Scientist: Our antibody Fv covers a patch of helices, loops and strand on the YcgL domain-containing protein M911_01360 from Gammaproteobacteria.

The target is: MQCYVYRSSRRQDTYVYLPAKDDFSNIPQALLNVFGTPEFALEFVLSPDRRLAREDPSQVLANLKNQGFHLQMPPENDRPA

The starting binder is: VH: EVQLVESGGGLVQPGGSLRLSCAASGFTITNYLMHWVRQAPGKGLEWVGLIYPSSGLTIYDPKFQDRATISADNSKNTAYLQMNSLRAEDTAVYYCARWVKRRLLYWGQGTLVTVSS VL: DIQMTQSPSSLSASVGDRVTITCRASRDIKKHLNWYQQKPGKAPKVLIYYADKLQEGVPSRFSGSGSGTDYTLTISSLQPEDFATYYCLQPWGNSLTFGQGTKVEIK

Predicted complex (target, then binder):
Amino acid sequence: MQCYVYRSSRRQDTYVYLPAKDDFSNIPQALLNVFGTPEFALEFVLSPDRRLAREDPSQVLANLKNQGFHLQMPPENDRPA
Amino acid sequence: EVQLVESGGGLVQPGGSLRLSCAASGFTITNYLMHWVRQAPGKGLEWVGLIYPSSGLTIYDPKFQDRATISADNSKNTAYLQMNSLRAEDTAVYYCARWVKRRLLYWGQGTLVTVSS
Amino acid sequence: DIQMTQSPSSLSASVGDRVTITCRASRDIKKHLNWYQQKPGKAPKVLIYYADKLQEGVPSRFSGSGSGTDYTLTISSLQPEDFATYYCLQPWGNSLTFGQGTKVEIK
């Protein structure tokens, strides 16, 4: 599955993964406003065997299929309240 | 099968507090947007807010910002809504719901909160 | 924030009737408009999302249309199980907001 990754302009180490480039329509606008302007970072082919630094590839695949996005945020102790 | 079950409703006096639970089964809440929506008896639906349990990120309707706290316990697969300084107009059925793509698709059965002296 | 005005507030109809319900947003919501059905004592159920997309498992007699600020839910031939209250929802603003609801009753 092709995957498109966008960096948050407002929050450090915060990314959203999409199954279609530039298609943010599956995300509530309130969340997008907190995320800020998305900055395209990279695209890649995601499979269950693809290693990711912080994320479980099977969970990302499931979220892309079921939600149409996957939100990656820093560990709770590192993010603003 | 995706299922959401709210609990913790009941009778509360004005000025009081309560914490509602939304126990989820058939999925892990960690990476899903979980919403709270309420409905006063005989009235329409009103959005309270959401949580992204993986991060604890919360977003509220401004009218609840000062009095509501949404949280989650991923180990219990449960989301929570804490309401403080309750008033009669807070009497409602409170629903939790899971966002799927462009809509609130999965809903619980709701739990009734009655604020009365 | 975005105010949703739903009309009518109620209507009476017979089985087989064509029913239309409208929602108007206070500003352009870019087709981010969903329709929900709610029966007494039950949670809402989504019928239509993104103005005109039919939720899986929902009968094809339900349809949605509209753009900008004006949106319509249509039931082409009302069935006994369609007597319920209907709500629109916009998830485009800083908050999610619902219309006031339309109660569809048996004539």

Colleague: All structures and outcomes here are computed, and none has been measured. Numbering is sequential along each chain. Binder residues carry VH or VL; the others are the target's.

Scientist: Take VL G93Q, where the CDR-L3 glycine grazes Gln29 and Ala30. Gain, loss or neutral?

Colleague: A large predicted loss, with no reliable binding pose. There may be little room for a side chain so near the target's helix.

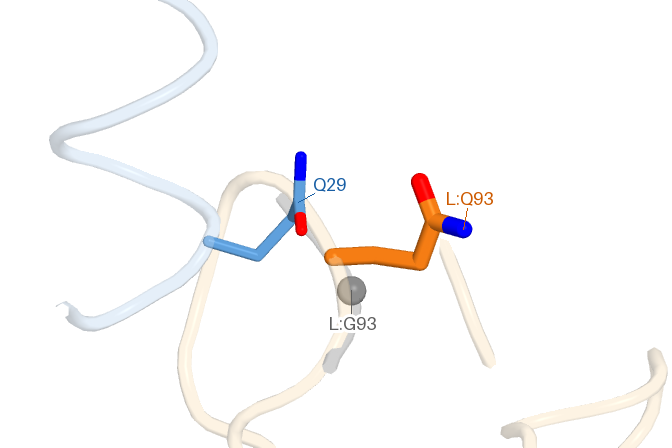
VL G93Q beside Gln29, with the old residue gray, the new one orange and the target blue. The close-ups each come from a single predicted structure, whose polar contacts are dashed; the discussion ignores those that don't recur across predictions.

Scientist: VH Arg102 in CDR-H3 rests against and hydrogen-bonds to Ser25 and Asn26. Is VH R102K good or bad for binding?

Colleague: Good, by prediction, and it becomes the current lead. Lysine keeps the same charge and contacts, so these don't explain the gain.

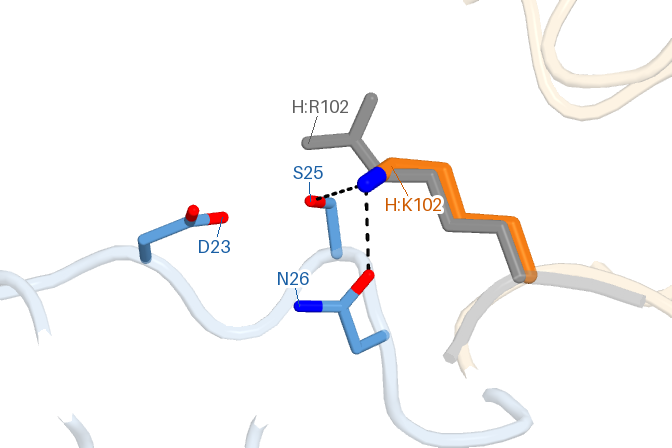
VH R102K with Asp23, Ser25 and Asn26.

Scientist: Does combining VH L57I and I59V with VL G93S and N94F tighten binding? VH Leu57 touches Met73; VH Ile59 touches Ala30, Leu31 and Val34. VL Gly93 skims the helix, and VL Asn94 hydrogen-bonds to Asn33.

Colleague: No, predicted binding is far weaker, without a credible pose. Losing the glycine or the bond to Asn33 could matter, but the changes can't be separated.

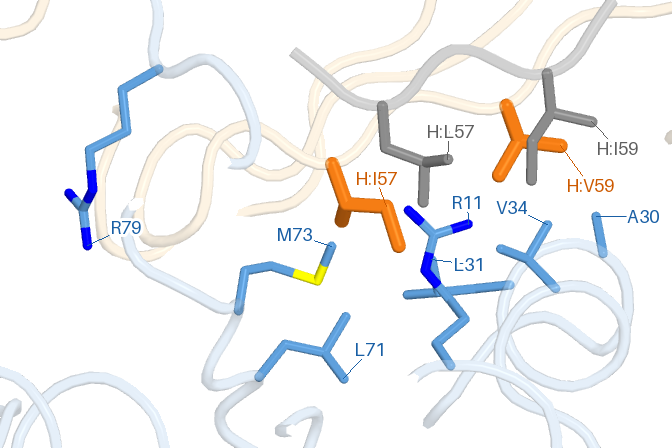
VH L57I and I59V near Ala30, Leu31, Val34 and Met73.

Scientist: The backbone of VH Asn31 bonds to Gln67, and VH Ile59 lies on the helix. True or false: with VH N31Y and I59W, binding falls below the current lead's.

Colleague: True in the model. Tyrosine keeps the bond and reaches Gln59, Asn63 and His70. But tryptophan misses Leu31, and VL Trp92 leaves Gln29, so extra bulk may unseat the helix.

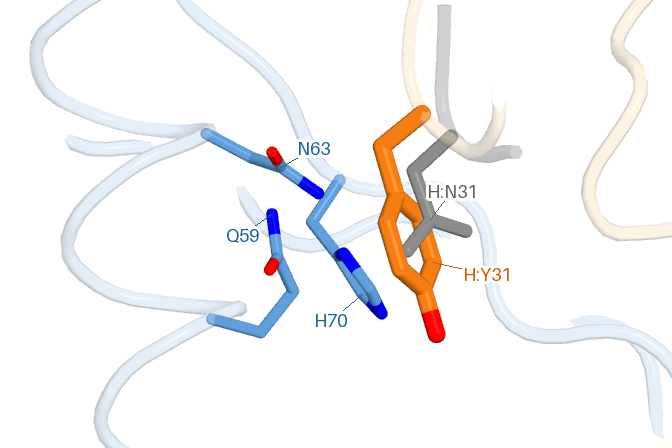
VH N31Y with Gln59, Asn63 and His70.

Scientist: Comment on VH N31R, I59L and V100I with VL P91I. Besides the VH Asn31 and Ile59 contacts, VH Val100 brushes Asn66, and VL Pro91 bonds to Gln29, backbone to backbone.

Colleague: The set strongly disfavors predicted binding. No dependable pose emerges to show which change is responsible.

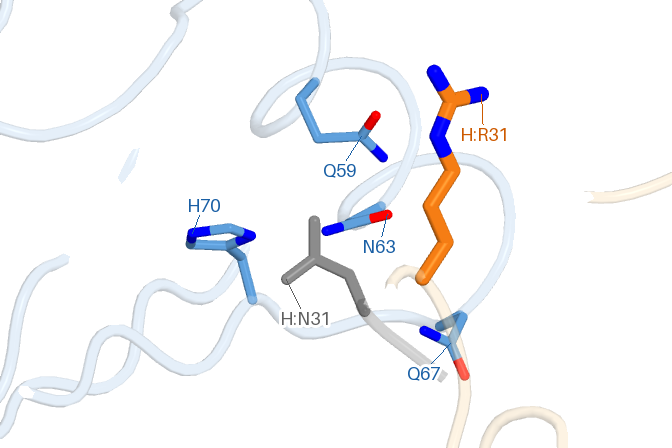
VH N31R laid onto the lead's pose, near Gln59, Asn63, Gln67 and His70.

Scientist: VH Tyr52 in CDR-H2 lies against Leu71 and Met73 and hydrogen-bonds to the Leu71 backbone. How would you label VH Y52I?

Colleague: A predicted loss. Isoleucine only grazes Leu31 and Leu71, and neighbors lose their hold on Leu31, Val34 and Met73. New bonds to Gln59 apparently can't replace the ring's broad, nonpolar face.

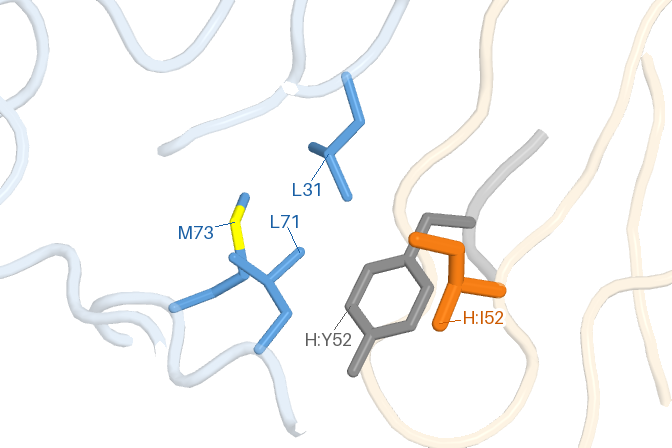
VH Y52I with Leu31, Leu71 and Met73.

Scientist: VL Asn94 hydrogen-bonds to Asn33. Is VL N94D good or bad?

Colleague: Good in the prediction, so it joins the lead. The bond remains, and a charged carboxylate may accept it more strongly from the target's amide.

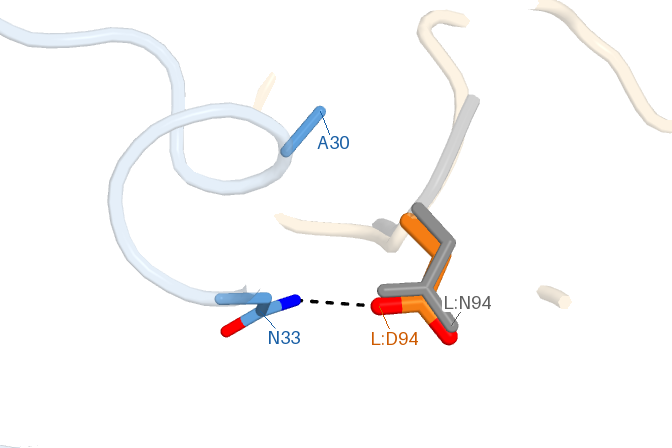
VL N94D with Ala30 and Asn33.

Scientist: Do VH L33Y and S55H with VL W92S and D94M bind more tightly? VH Leu33 contacts Pro28, Leu31 and Phe69; VH Ser55, Met73; VL Trp92, Gln29; and VL Asp94, Asn33.

Colleague: No, modelled binding is much weaker, with no trustworthy pose. Nonpolar packing and a polar bond are altered together, so the cause stays open.

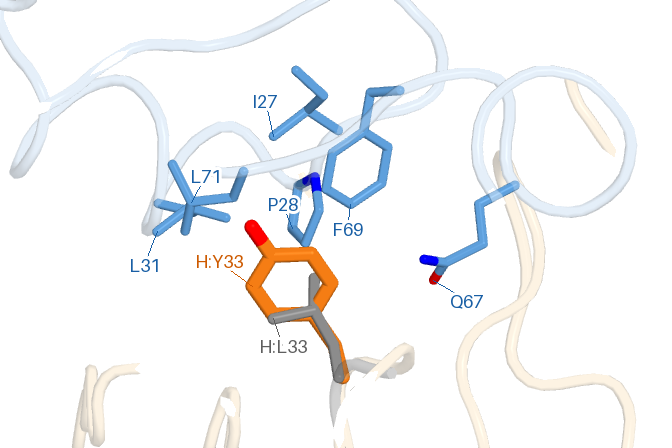
VH L33Y laid onto the lead's pose, near Pro28, Leu31 and Phe69.

Scientist: True or false: VH T30R, Y32V, Y52F and S54A together weaken binding. VH Thr30 and Ser54 have no steady contact, VH Tyr32 touches Gln67, and VH Tyr52 packs and bonds at Leu71.

Colleague: False; predicted binding improves, and all four carry forward. Valine still meets Gln67, phenylalanine covers Leu71 and Met73, and the arginine and alanine make no lasting contact. VH Ser55 gains a backbone bond to Glu76, VH Leu57 reaches Val34, and VH Arg98 bonds to Gln67. The hydroxyl at VH 52 seems dispensable, though no single change earns the credit.

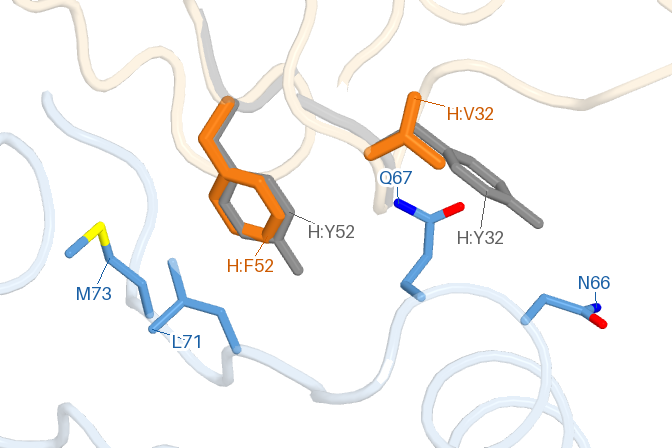
VH Y52F and Y32V with Asn66, Gln67, Leu71 and Met73.

Scientist: Do VH N31S, L33I and R98Y with VL D94Y favor binding? VH Asn31 now skims Gln59, Asn63, His70 and Leu71, and VH Leu33 sits on Pro28, Leu31 and Phe69. VH Arg98 bonds to Gln67, VL Asp94 to Asn33.

Colleague: They are predicted to disfavor it heavily, leaving no convincing pose. Replacing those hydrogen-bonding side chains with bulky rings may contribute.

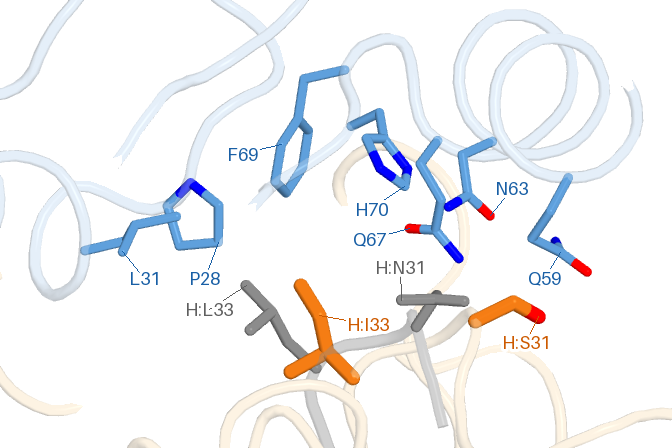
VH L33I and N31S near Pro28, Leu31, Gln59, Asn63 and Phe69.

Scientist: VH Phe52 covers Leu71 and Met73. Is VH F52T a gain, a loss or neutral?

Colleague: A large computed loss. Threonine touches Leu31 instead. VH Asn31 gains a bond to Gln59, but neighboring contacts with Gln67, Met73 and Glu76 disappear. Like isoleucine, it is probably too small to stand in for the ring.

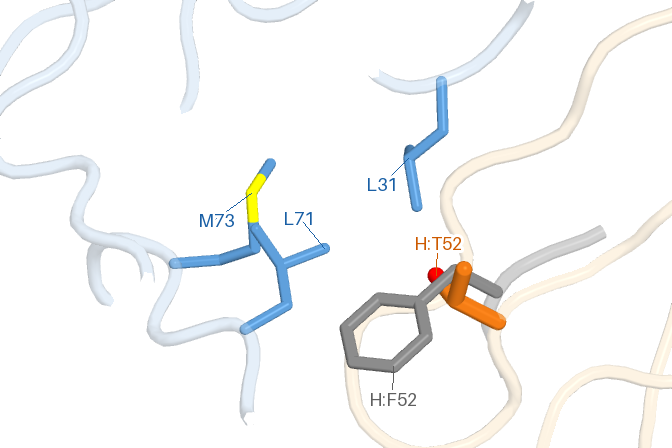
VH F52T with Leu31, Leu71 and Met73.

Scientist: Good or bad: VH N31S, F52I, G56I and K101Y? VH Asn31 makes only light contact, VH Phe52 covers Leu71 and Met73, VH Gly56 brushes Glu76, and VH Lys101 lies along Asn26 and Gln67.

Colleague: Very bad, as modelled, with no settled pose. Isoleucine at VH 52 has already done poorly alone, making it a plausible contributor.

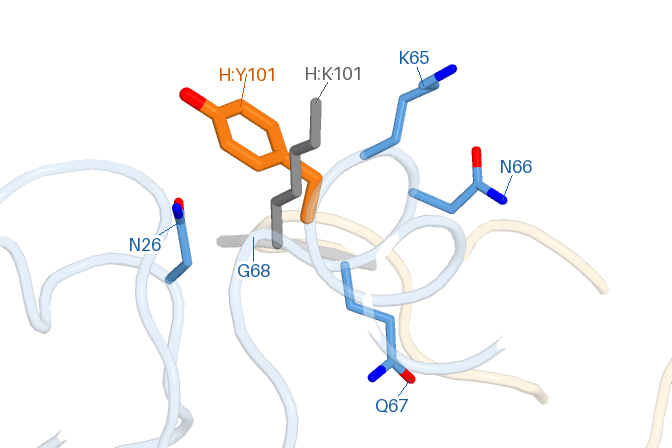
VH K101Y near Asn26, Lys65, Asn66 and Gln67.

Scientist: VH Leu33 touches Pro28, Leu31 and Phe69, and VL Gly93 now shares a backbone bond with Ala30. Do VH L33E and VL G93T tighten binding?

Colleague: No, it is predicted to be far weaker, and the pose is uncertain. Burying a charge among nonpolar residues could be costly, as could crowding the glycine's site.

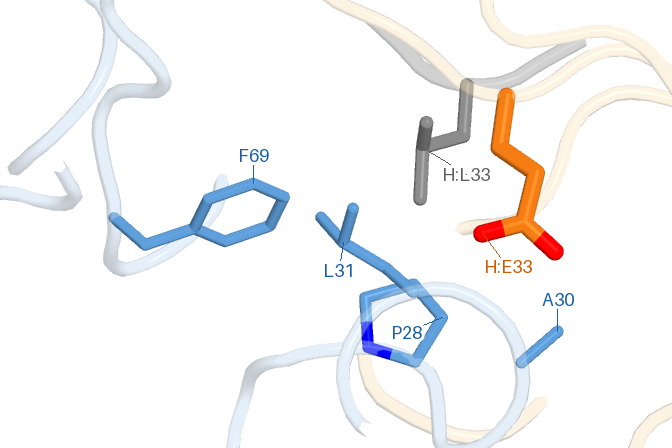
VH L33E with Pro28, Ala30, Leu31 and Phe69.

Scientist: True or false: VH F52A and S55A with VL H32K and P91F bind less well. VH Phe52 and Ser55 together hold Leu71, Met73 and Glu76; VL His32 touches Ser25, and VL Pro91 bonds to Gln29.

Colleague: True, and the predicted drop is large. VH Ala52 meets Leu31, VH Ala55 grazes Arg11 and Thr14, and VH Leu57 trades Met73 for Arg11 and Leu31. VL Lys32 skims Ile27 and Gln29, while VL Phe91 keeps the backbone bond. CDR-H2 appears to shift, perhaps for want of its ring.

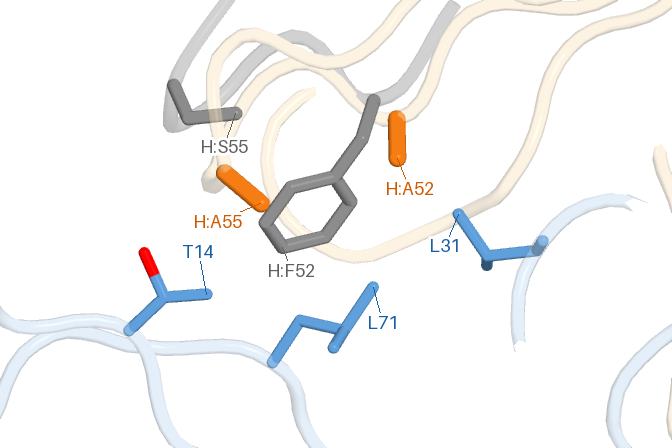
VH S55A and F52A near Thr14, Leu31 and Leu71, with the old binder laid onto the new pose.

Scientist: Comment on VH L33I alone, replacing the leucine on Pro28, Leu31 and Phe69.

Colleague: It neither favors nor disfavors predicted binding, and the lead keeps leucine. Isoleucine holds Pro28 and Leu31 but not Phe69. VH Asn31 bonds to Gln67 in place of VH Arg98 and Trp99, and VL Pro91 loses its bond to Gln29. Similar size and nonpolar character seem sufficient here.

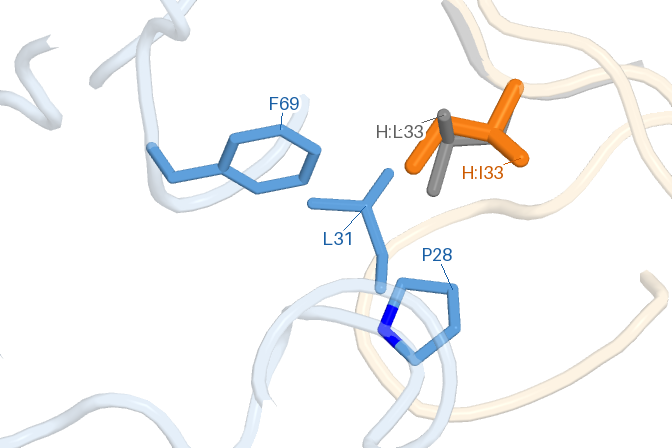
VH L33I with Pro28, Leu31 and Phe69.

Scientist: VL His32 rests on Ser25, and VL Pro91 bonds to the Gln29 backbone. How would you label VL H32R with P91S?

Colleague: A predicted gain, and both are kept. Those contacts persist, and VL Tyr50 now reaches Ser25 too. The pair may settle VL more closely against that loop, though neither change is isolated.

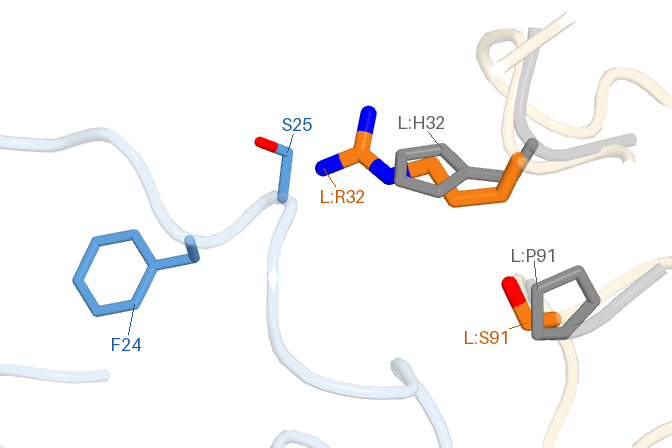
VL P91S and H32R with Phe24 and Ser25.

Scientist: Which candidate is best overall?

Colleague: That one, with a confidently modelled interface and far better predicted binding than the start. It carries VH T30R, Y32V, Y52F, S54A and R102K, plus VL H32R, P91S and N94D.

Its sequence is: VH: EVQLVESGGGLVQPGGSLRLSCAASGFTIRNVLMHWVRQAPGKGLEWVGLIFPASGLTIYDPKFQDRATISADNSKNTAYLQMNSLRAEDTAVYYCARWVKKRLLYWGQGTLVTVSS VL: DIQMTQSPSSLSASVGDRVTITCRASRDIKKRLNWYQQKPGKAPKVLIYYADKLQEGVPSRFSGSGSGTDYTLTISSLQPEDFATYYCLQSWGDSLTFGQGTKVEIK

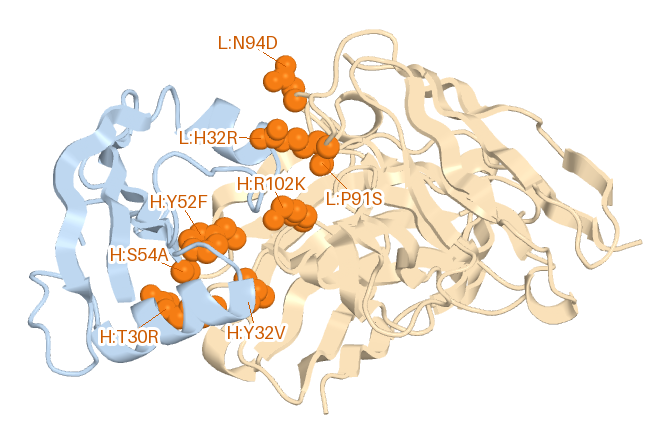
The final complex, with the target pale blue, the binder pale orange and changed side chains as orange spheres.

Scientist: So what does this target want?

Colleague: The predictions favor a nonpolar center: an aromatic ring at VH 52 on Leu71, leucine or isoleucine at VH 33 on Pro28 and Leu31, and VH Leu57 and Ile59 covering Met73 and the helix around Val34. Around it, they favor lysine at VH 102 by Ser25 and Asn26, and aspartate at VL 94 for Asn33. VH Arg98, Trp99 and Lys101 together hold Asn26 and Gln67, and the CDR-L3 backbone bonds to Gln29 and Ala30.

They argue against losing the ring at VH 52 or replacing the glycine at VL 93. A charge at VH 33 and extra bulk at VH 59 also look risky, though both appear only alongside other changes.